# Fitting a nanobody to ribosomal protein uS15

How can a binder cover exposed hydrophobic side chains when positively charged arginines and lysines surround them? That is the problem posed by a largely helical site on small ribosomal subunit protein uS15 from Maridesulfovibrio salexigens.

Target sequence: MVMTAEAKAKVIEEYQTKPGDTGSPEVQVALLTARIKYLTDHFKTHKKDFHSRTGLLKMVGQRRNILKYLKSKDVQRYRDLIARLGLRK

Starting nanobody: EVQLVESGGGLVQPGRSLTLSCAASGFTVSDYIMGWYRQAPGKQRELVAAIEGDNTQYADSVKGRFTISRDNAKNSIYLQMNSLRPEDTALYYCAALDLNAKILDLYWGQGTQVTVSS

Modelled complex:
């Protein structure tokens, strides 16, 4: 799921915390998770695209940072979000 | 189990150089995407450099000054930091990403402090 305007808008609509929310932790993590899924699926068919693979490191790190922040601010929002996105280990 | 141990940090004057090392155990560094992050006081961790195979990537703020490398025989990665600036002051973390994990997340070391001041 590469970030076309339509795909981005759909993710924002699903995870926004209020109308117009494009920047909450929930939206940011959801967008990163969609991008990460796209890249991991991409690797199944394009194993030689190493630029995309190092970019994956950056996105996973960004997602981890935002989740840590959300957990520190509101642990229940954090728990709800990781359950919705399938990120609970 | 996966462990990452950073070393080589210290206090240096602006314009000087340092080499950071990260020794890995529990996995082979050539099989993972490896990188260096840094976290300055009050800021989020940011990716500084990444390496997988022959592919490297750098943050714009460090291009031309920092070089990431890997030594497979020592199962280690390095960060050569030249022309250090006060804004490079941070806790530097070695990071590893296993693409085969069920849920992608990063392994981290404990970090090594780099302080650049006159």
């Amino acid at each position: 799921m590469v970030m076309t305007a339509e795909a981005k808008a759909k993710v924002i609509e699903e995870y926004q915390t209020k109308p117009g929310d494009t920047g909450s932790p929930e939206v940011q993590v959801a967008l990163l998770t969609a991008r990460i899924k796209y890249l991991t699926d991409h690797f199944k068919t394009h194993k030689k695209d190493f630029h995309s693979r190092t970019g994956l490191l950056k996105m996973v790190g960004q997602r981890r940072n935002i989740l840590k922040y959300l957990k520190s601010k509101d642990v229940q929002r954090y728990r709800d979000l990781i359950a919705r996105l399938g990120l609970r280990k | 189990e996966v462990q990452l141990v950073e070393s080589g940090g210290g206090l240096v004057q602006p314009g000087r150089s340092l080499t950071l090392s990260c020794a890995a155990s529990g996995f082979t560094v050539s099989d993972y995407i490896m990188g260096w992050y840094r976290q300055a006081p009050g800021k989020q961790r940011e990716l500084v450099a990444a390496i997988e195979g022959d592919n490297t990537q750098y943050a714009d703020s460090v291009k031309g000054r920092f070089t990431i490398s890997r030594d497979n025989a020592k199962n280690s990665i390095y960060l050569q930091m030249n022309s250090l600036r006060p804004e490079d002051t941070a806790l530097y973390y070695c990071a590893a990403l296993d693409l085969n994990a069920k849920i992608l997340d990063l392994y981290w070391g404990q970090g090594t402090q780099v302080t650049v001041s006159s």

All structures and shifts in binding described here are computed, not measured. Numbering runs sequentially along each chain, without an antibody scheme. Each round changes the baseline, the best design so far, within its binding loops (CDR1, CDR2 and CDR3).

## Round 1: N55V+D105E

What do valine in CDR2 and a longer acid in CDR3 do?

Result: The calculation has no clear preference, so the baseline stays. Val55 lies against target Phe50, as asparagine does. Glu105 still touches target Lys89 but lacks aspartate's salt bridge to target Arg64.

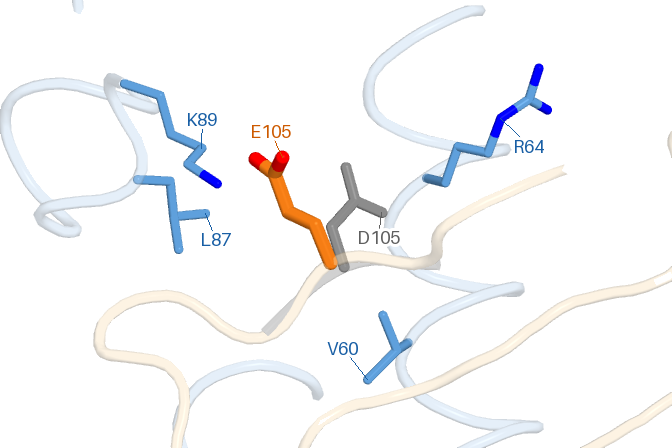
D105E near target Arg64 and Lys89, with the old side chain gray, the new orange and target residues blue. Only one of the repeated predictions is pictured each time, with dashes for its possible hydrogen bonds; the discussion ignores those that don't recur across predictions.

## Round 2: A50Y+D105E

What if the same glutamate accompanies a tyrosine in CDR2?

Result: This variant is expected to be a weaker binder and is dropped. Tyr50 adds hydrogen bonds to target Thr54 and the target Phe50 backbone, while position 105 switches its salt bridge from target Arg64 to Lys89. Extra contacts need not improve a prediction.

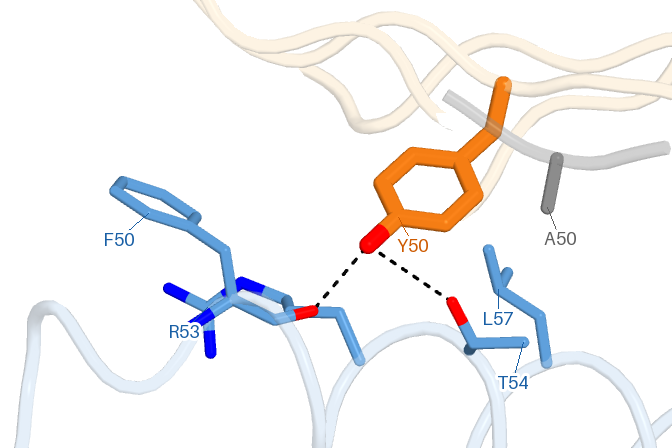
A50Y beside target Phe50, Arg53, Thr54 and Leu57.

## Round 3: D105E+L106E

How do adjacent glutamates fare in CDR3?

Result: The calculation favors them, and both enter the baseline. The binder shifts, leaving Glu105 with little contact. Whereas Leu106 rests on target Val60 and Gly61, Glu106 forms a salt bridge with target Arg63 and a backbone hydrogen bond to target Arg88. Charge pairing plausibly helps, though neither change is tested alone.

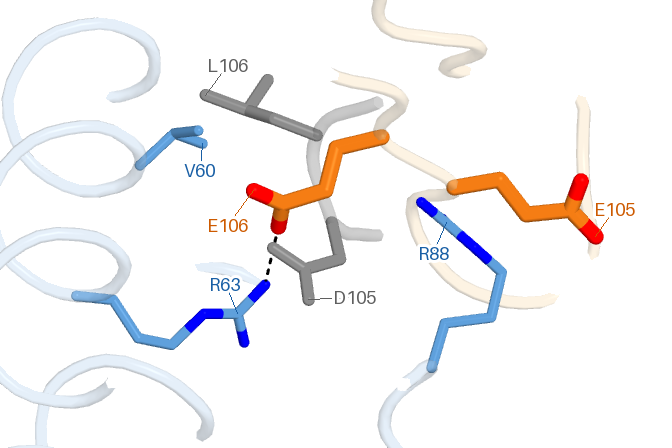
D105E+L106E near target Val60, Arg63 and Arg88, with the old binder overlaid on the new pose.

## Round 4: Q57K+E106L

What follows from adding lysine to CDR2 and restoring Leu106?

Result: A far weaker binder is expected, and the baseline stands. No reliable placement emerges, so there are no new contacts to inspect. The changes remove Gln57, which hydrogen-bonds to target Thr54, and the acid paired with target Arg63.

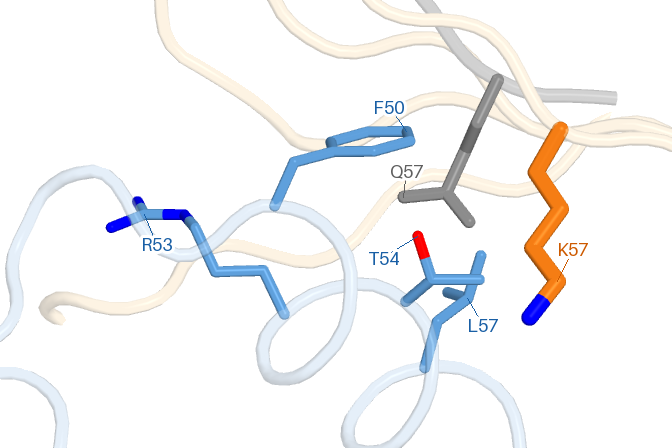
Q57K with target Phe50, Arg53, Thr54 and Leu57.

## Round 5: I33L+N100K

How do leucine in CDR1 and lysine in CDR3 compare with the baseline?

Result: Predicted binding is about the same, and neither is kept. Leu33 retains contact with target Leu57 and adds target Arg53. Asn100 only grazes target Lys47, and Lys100 finds no lasting partner.

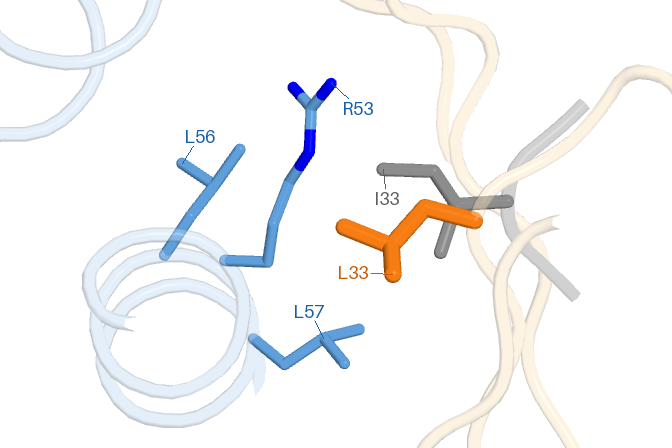
I33L near target Arg53, Leu56 and Leu57.

## Round 6: A50Y+N100K

What happens when Lys100 is paired with Tyr50 instead?

Result: The pair is slightly favored by the calculation and joins the baseline. Ala50 scarcely reaches target Leu57, whereas Tyr50 covers target Arg53, Thr54 and Leu57 and hydrogen-bonds to that threonine, which binder Gln57 releases. Lys100 remains unengaged, so the ring is the likelier contributor, although round 2 suggests that context matters.

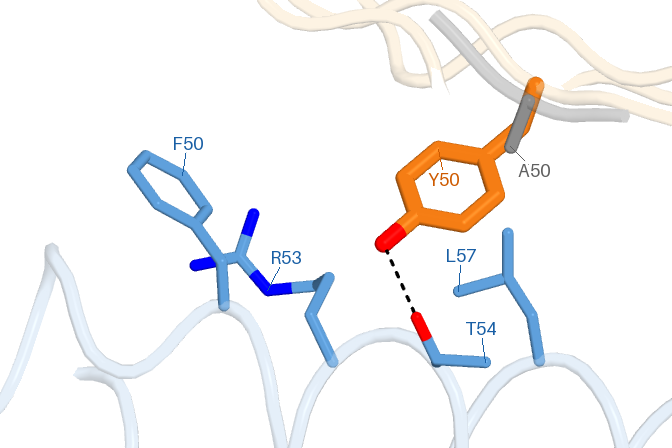
A50Y among target Phe50, Arg53, Thr54 and Leu57.

## Round 7: I33L+E52Q

What does Leu33 do alongside a neutral amide in CDR2?

Result: The prediction hardly moves, leaving the baseline in place. Leu33 keeps only target Leu57. Gln52 replaces the salt bridge to target Arg53 with a hydrogen bond and packing, suggesting that a charge is dispensable here.

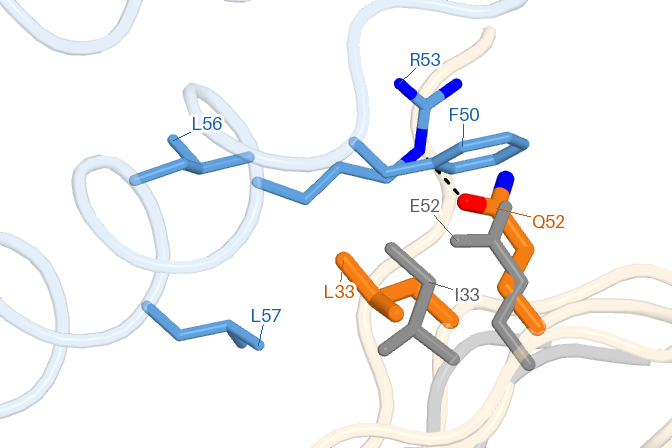
I33L+E52Q near target Arg53 and Leu57.

## Round 8: E52Y+E105W

How does exchanging an acid for an aromatic in both CDR2 and CDR3 turn out?

Result: The calculation disfavors the exchange, which is discarded. Tyr52 lies against target Arg53 without the salt bridge, and Trp105 meets target Arg88 where glutamate has no steady partner. Binder Leu99 loses target Arg53 and Leu56, so the losses may outweigh the new packing.

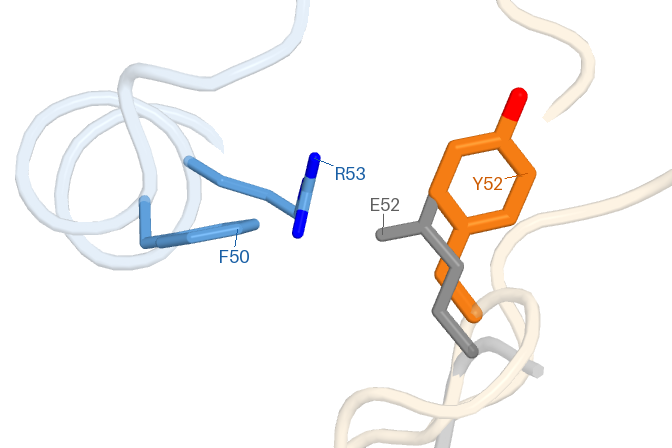
E52Y beside target Phe50 and Arg53.

## Round 9: L99P+L104Q

What if two CDR3 leucines become proline and glutamine?

Result: Expected to be a weaker binder, this design is set aside. Leu99 contacts target Phe43, Arg53 and Leu56, but proline only skims the surface. Gln104 gains a backbone hydrogen bond to target Arg63, while binder Leu97 loses target Leu57 and Val60. Reduced hydrophobic packing is a plausible cause.

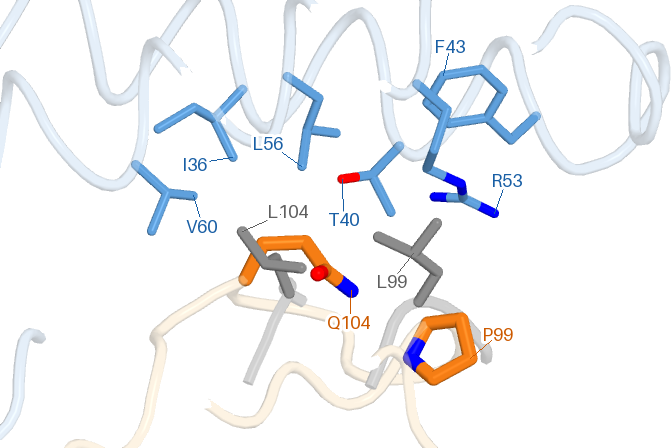
L99P+L104Q near target Ile36, Thr40, Phe43 and Leu56.

## Round 10: L97M+Y107E

How do methionine and another glutamate suit CDR3?

Result: They are disfavored by the calculation and not retained. Met97 keeps target Leu57 but loses target Val60. Glu107 trades tyrosine's packing against target Arg88 for a salt bridge, so an added charge pair is no guarantee of improvement.

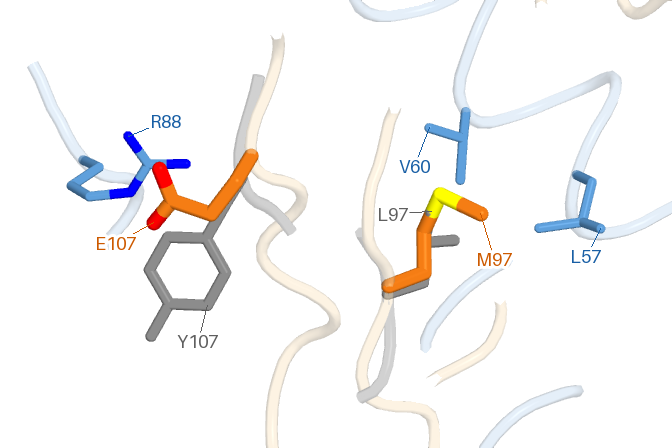
L97M+Y107E with target Leu57, Val60 and Arg88.

## Round 11: Q57S+Y107D

What comes of shorter polar side chains in CDR2 and CDR3?

Result: The calculation strongly disfavors them, and the baseline holds. Gln57 only brushes target Thr54 beforehand, while Tyr107 leans on target Arg88. Losing the ring may matter, but without a dependable model of the complex the cause stays open.

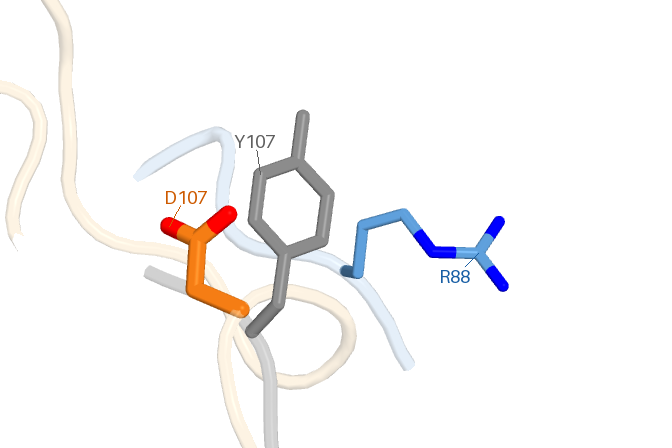
Y107D with target Arg88.

## Round 12: L104Y+E105W

What is the effect of two more aromatics in CDR3?

Result: A weaker binder is predicted, so neither stays. Tyr104 touches target Ile36 just as leucine does, and Trp105 hardly reaches target Arg88. These contacts do not clearly explain the decline.

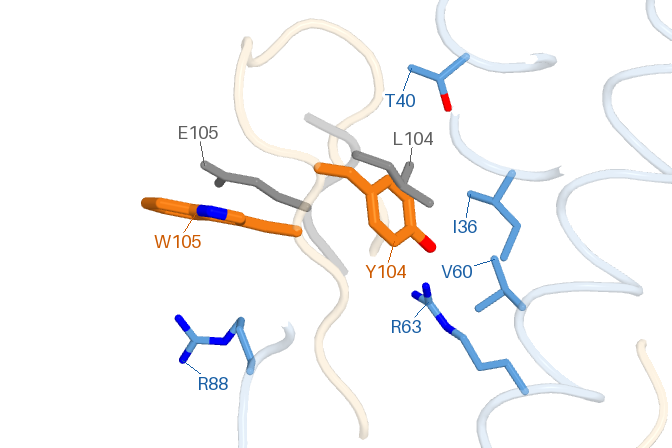
L104Y+E105W near target Ile36, Arg63 and Arg88.

## Round 13: E52W+N55I

How do tryptophan and isoleucine fare in CDR2?

Result: The design is expected to be a stronger binder and becomes the baseline. Trp52 gives up the salt bridge to target Arg53 but spans target Phe43, Arg53, Leu56 and Leu57, with a backbone hydrogen bond to that arginine. Ile55 preserves the contact with target Phe50. Tryptophan's broad ring may help by reaching hydrophobic surface that Tyr52 misses, though isoleucine could contribute too.

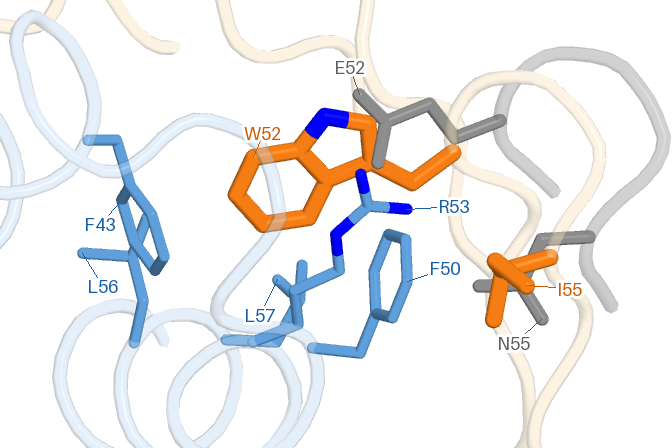
E52W+N55I among target Phe43, Phe50, Arg53, Leu56 and Leu57.

## Round 14: Y50F+L99I

What if binder Tyr50 sheds its hydroxyl and Leu99 becomes isoleucine?

Result: Expected binding is essentially level, and the baseline remains. Binder Phe50 covers the same residues without hydrogen bonds to target Thr54, and Ile99 adds target Phe43. The ring seems more important than its hydroxyl.

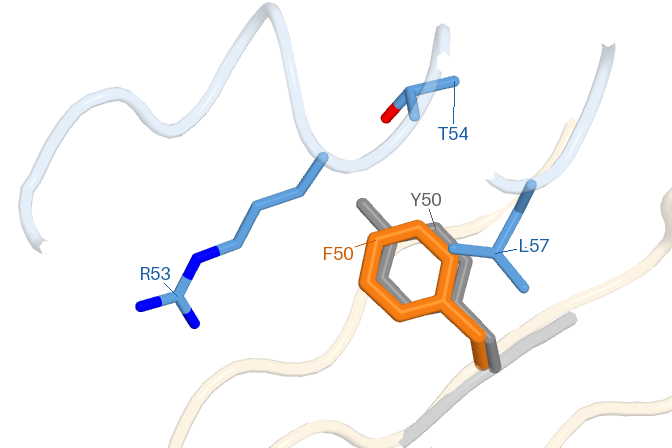
Y50F beside target Arg53, Thr54 and Leu57.

## Round 15: I33L+Y50A

How does Leu33 combine with a return to Ala50?

Result: This pair is heavily disfavored by the calculation and dropped. Leu33 still meets target Leu57, but alanine loses target Arg53 and Thr54. Since I33L appears in two neutral rounds, the missing ring is the likelier cause.

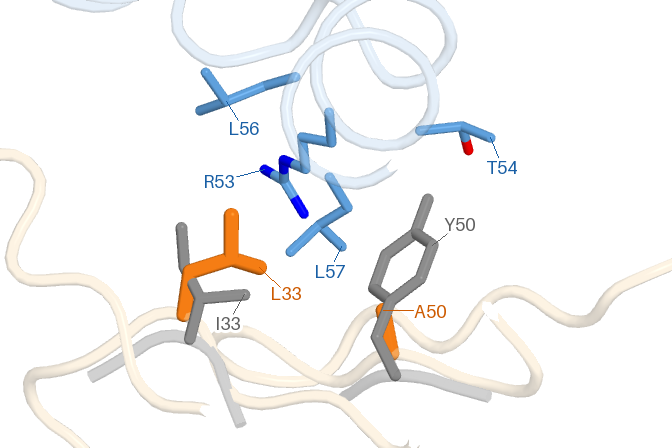
I33L+Y50A near target Arg53, Thr54 and Leu57.

## Round 16: K102W+E106D

What do tryptophan and a shorter acid do in CDR3?

Result: The variant is expected to be a far weaker binder and is not kept. In the baseline, Lys102 grazes target Lys37 and Lys44, while Glu106 pairs with target Arg63. Aspartate may fall short or tryptophan may crowd the loop, but the placement is too uncertain to tell.

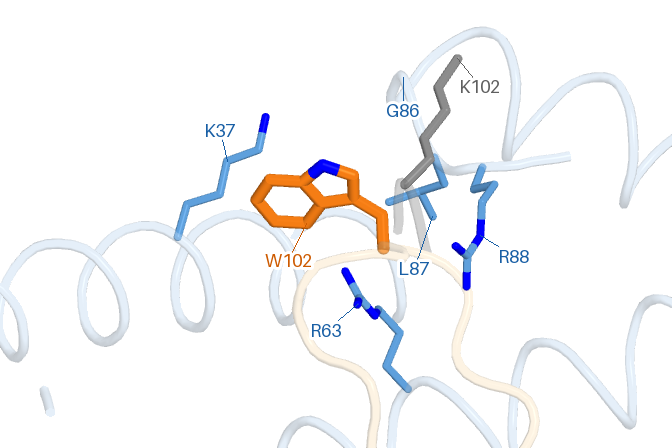
K102W with target Lys37, Arg63 and Arg88, with the old binder overlaid on the new pose.

## Round 17: Y50A+K102P

What happens when Ala50 comes with a CDR3 proline?

Result: The calculation disfavors this by a wide margin, leaving the baseline unchanged. Pro102 gains a backbone hydrogen bond to target Lys37, but Ala50 retains only target Leu57, and binder Trp52 loses its backbone hydrogen bond. As in round 15, removing the ring is the probable cause.

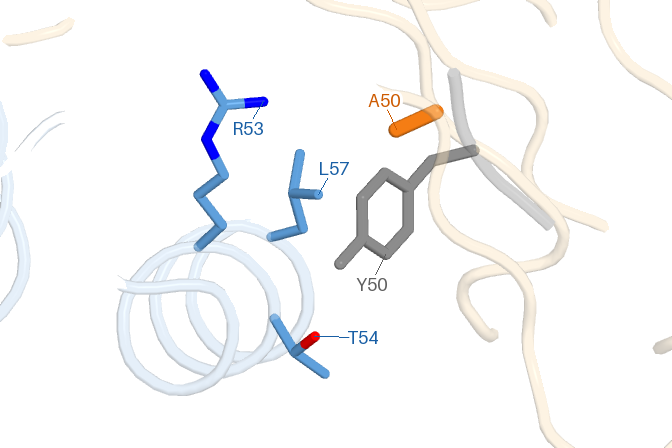
Y50A beside target Arg53, Thr54 and Leu57.

## What this target wants from a binder

The best design carries A50Y+E52W+N55I+N100K+D105E+L106E. It is expected to be a far stronger binder than the start, and its interface is modelled with moderate confidence.

Final sequence: EVQLVESGGGLVQPGRSLTLSCAASGFTVSDYIMGWYRQAPGKQRELVAYIWGDITQYADSVKGRFTISRDNAKNSIYLQMNSLRPEDTALYYCAALDLKAKILEEYWGQGTQVTVSS

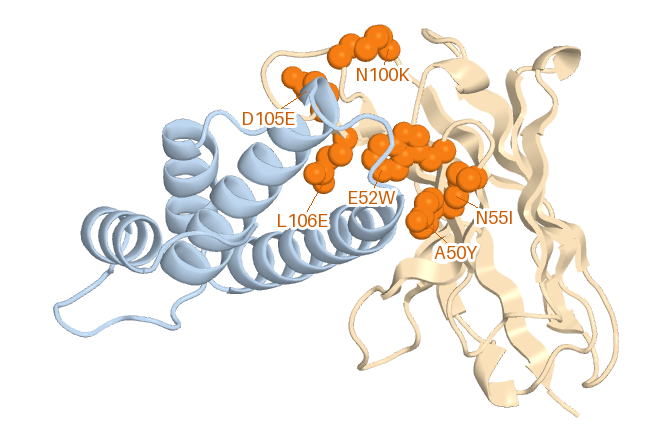
The final complex, with the target pale blue, the binder pale orange and changed side chains as orange spheres.

The predictions favor an aromatic ring at binder position 50 and tryptophan at 52, covering the surface around target Arg53 and Leu57, with Ile55 against target Phe50. Binder Ile33, Leu97 and framework Tyr37 and Leu47 also gather around target Leu57. In CDR3, the favored arrangement puts Glu106 at target Arg63, Tyr107 against target Arg88, and leucines at 99 and 104 against target Thr40 and Ile36.

The predictions argue against returning to Ala50, replacing Glu106, making position 107 acidic or placing tryptophan at 105. Variants with Met97, Pro99, or replacements for binder Gln57 or Leu104 are also disfavored. Because every change comes paired with another, these preferences for single positions remain inferences.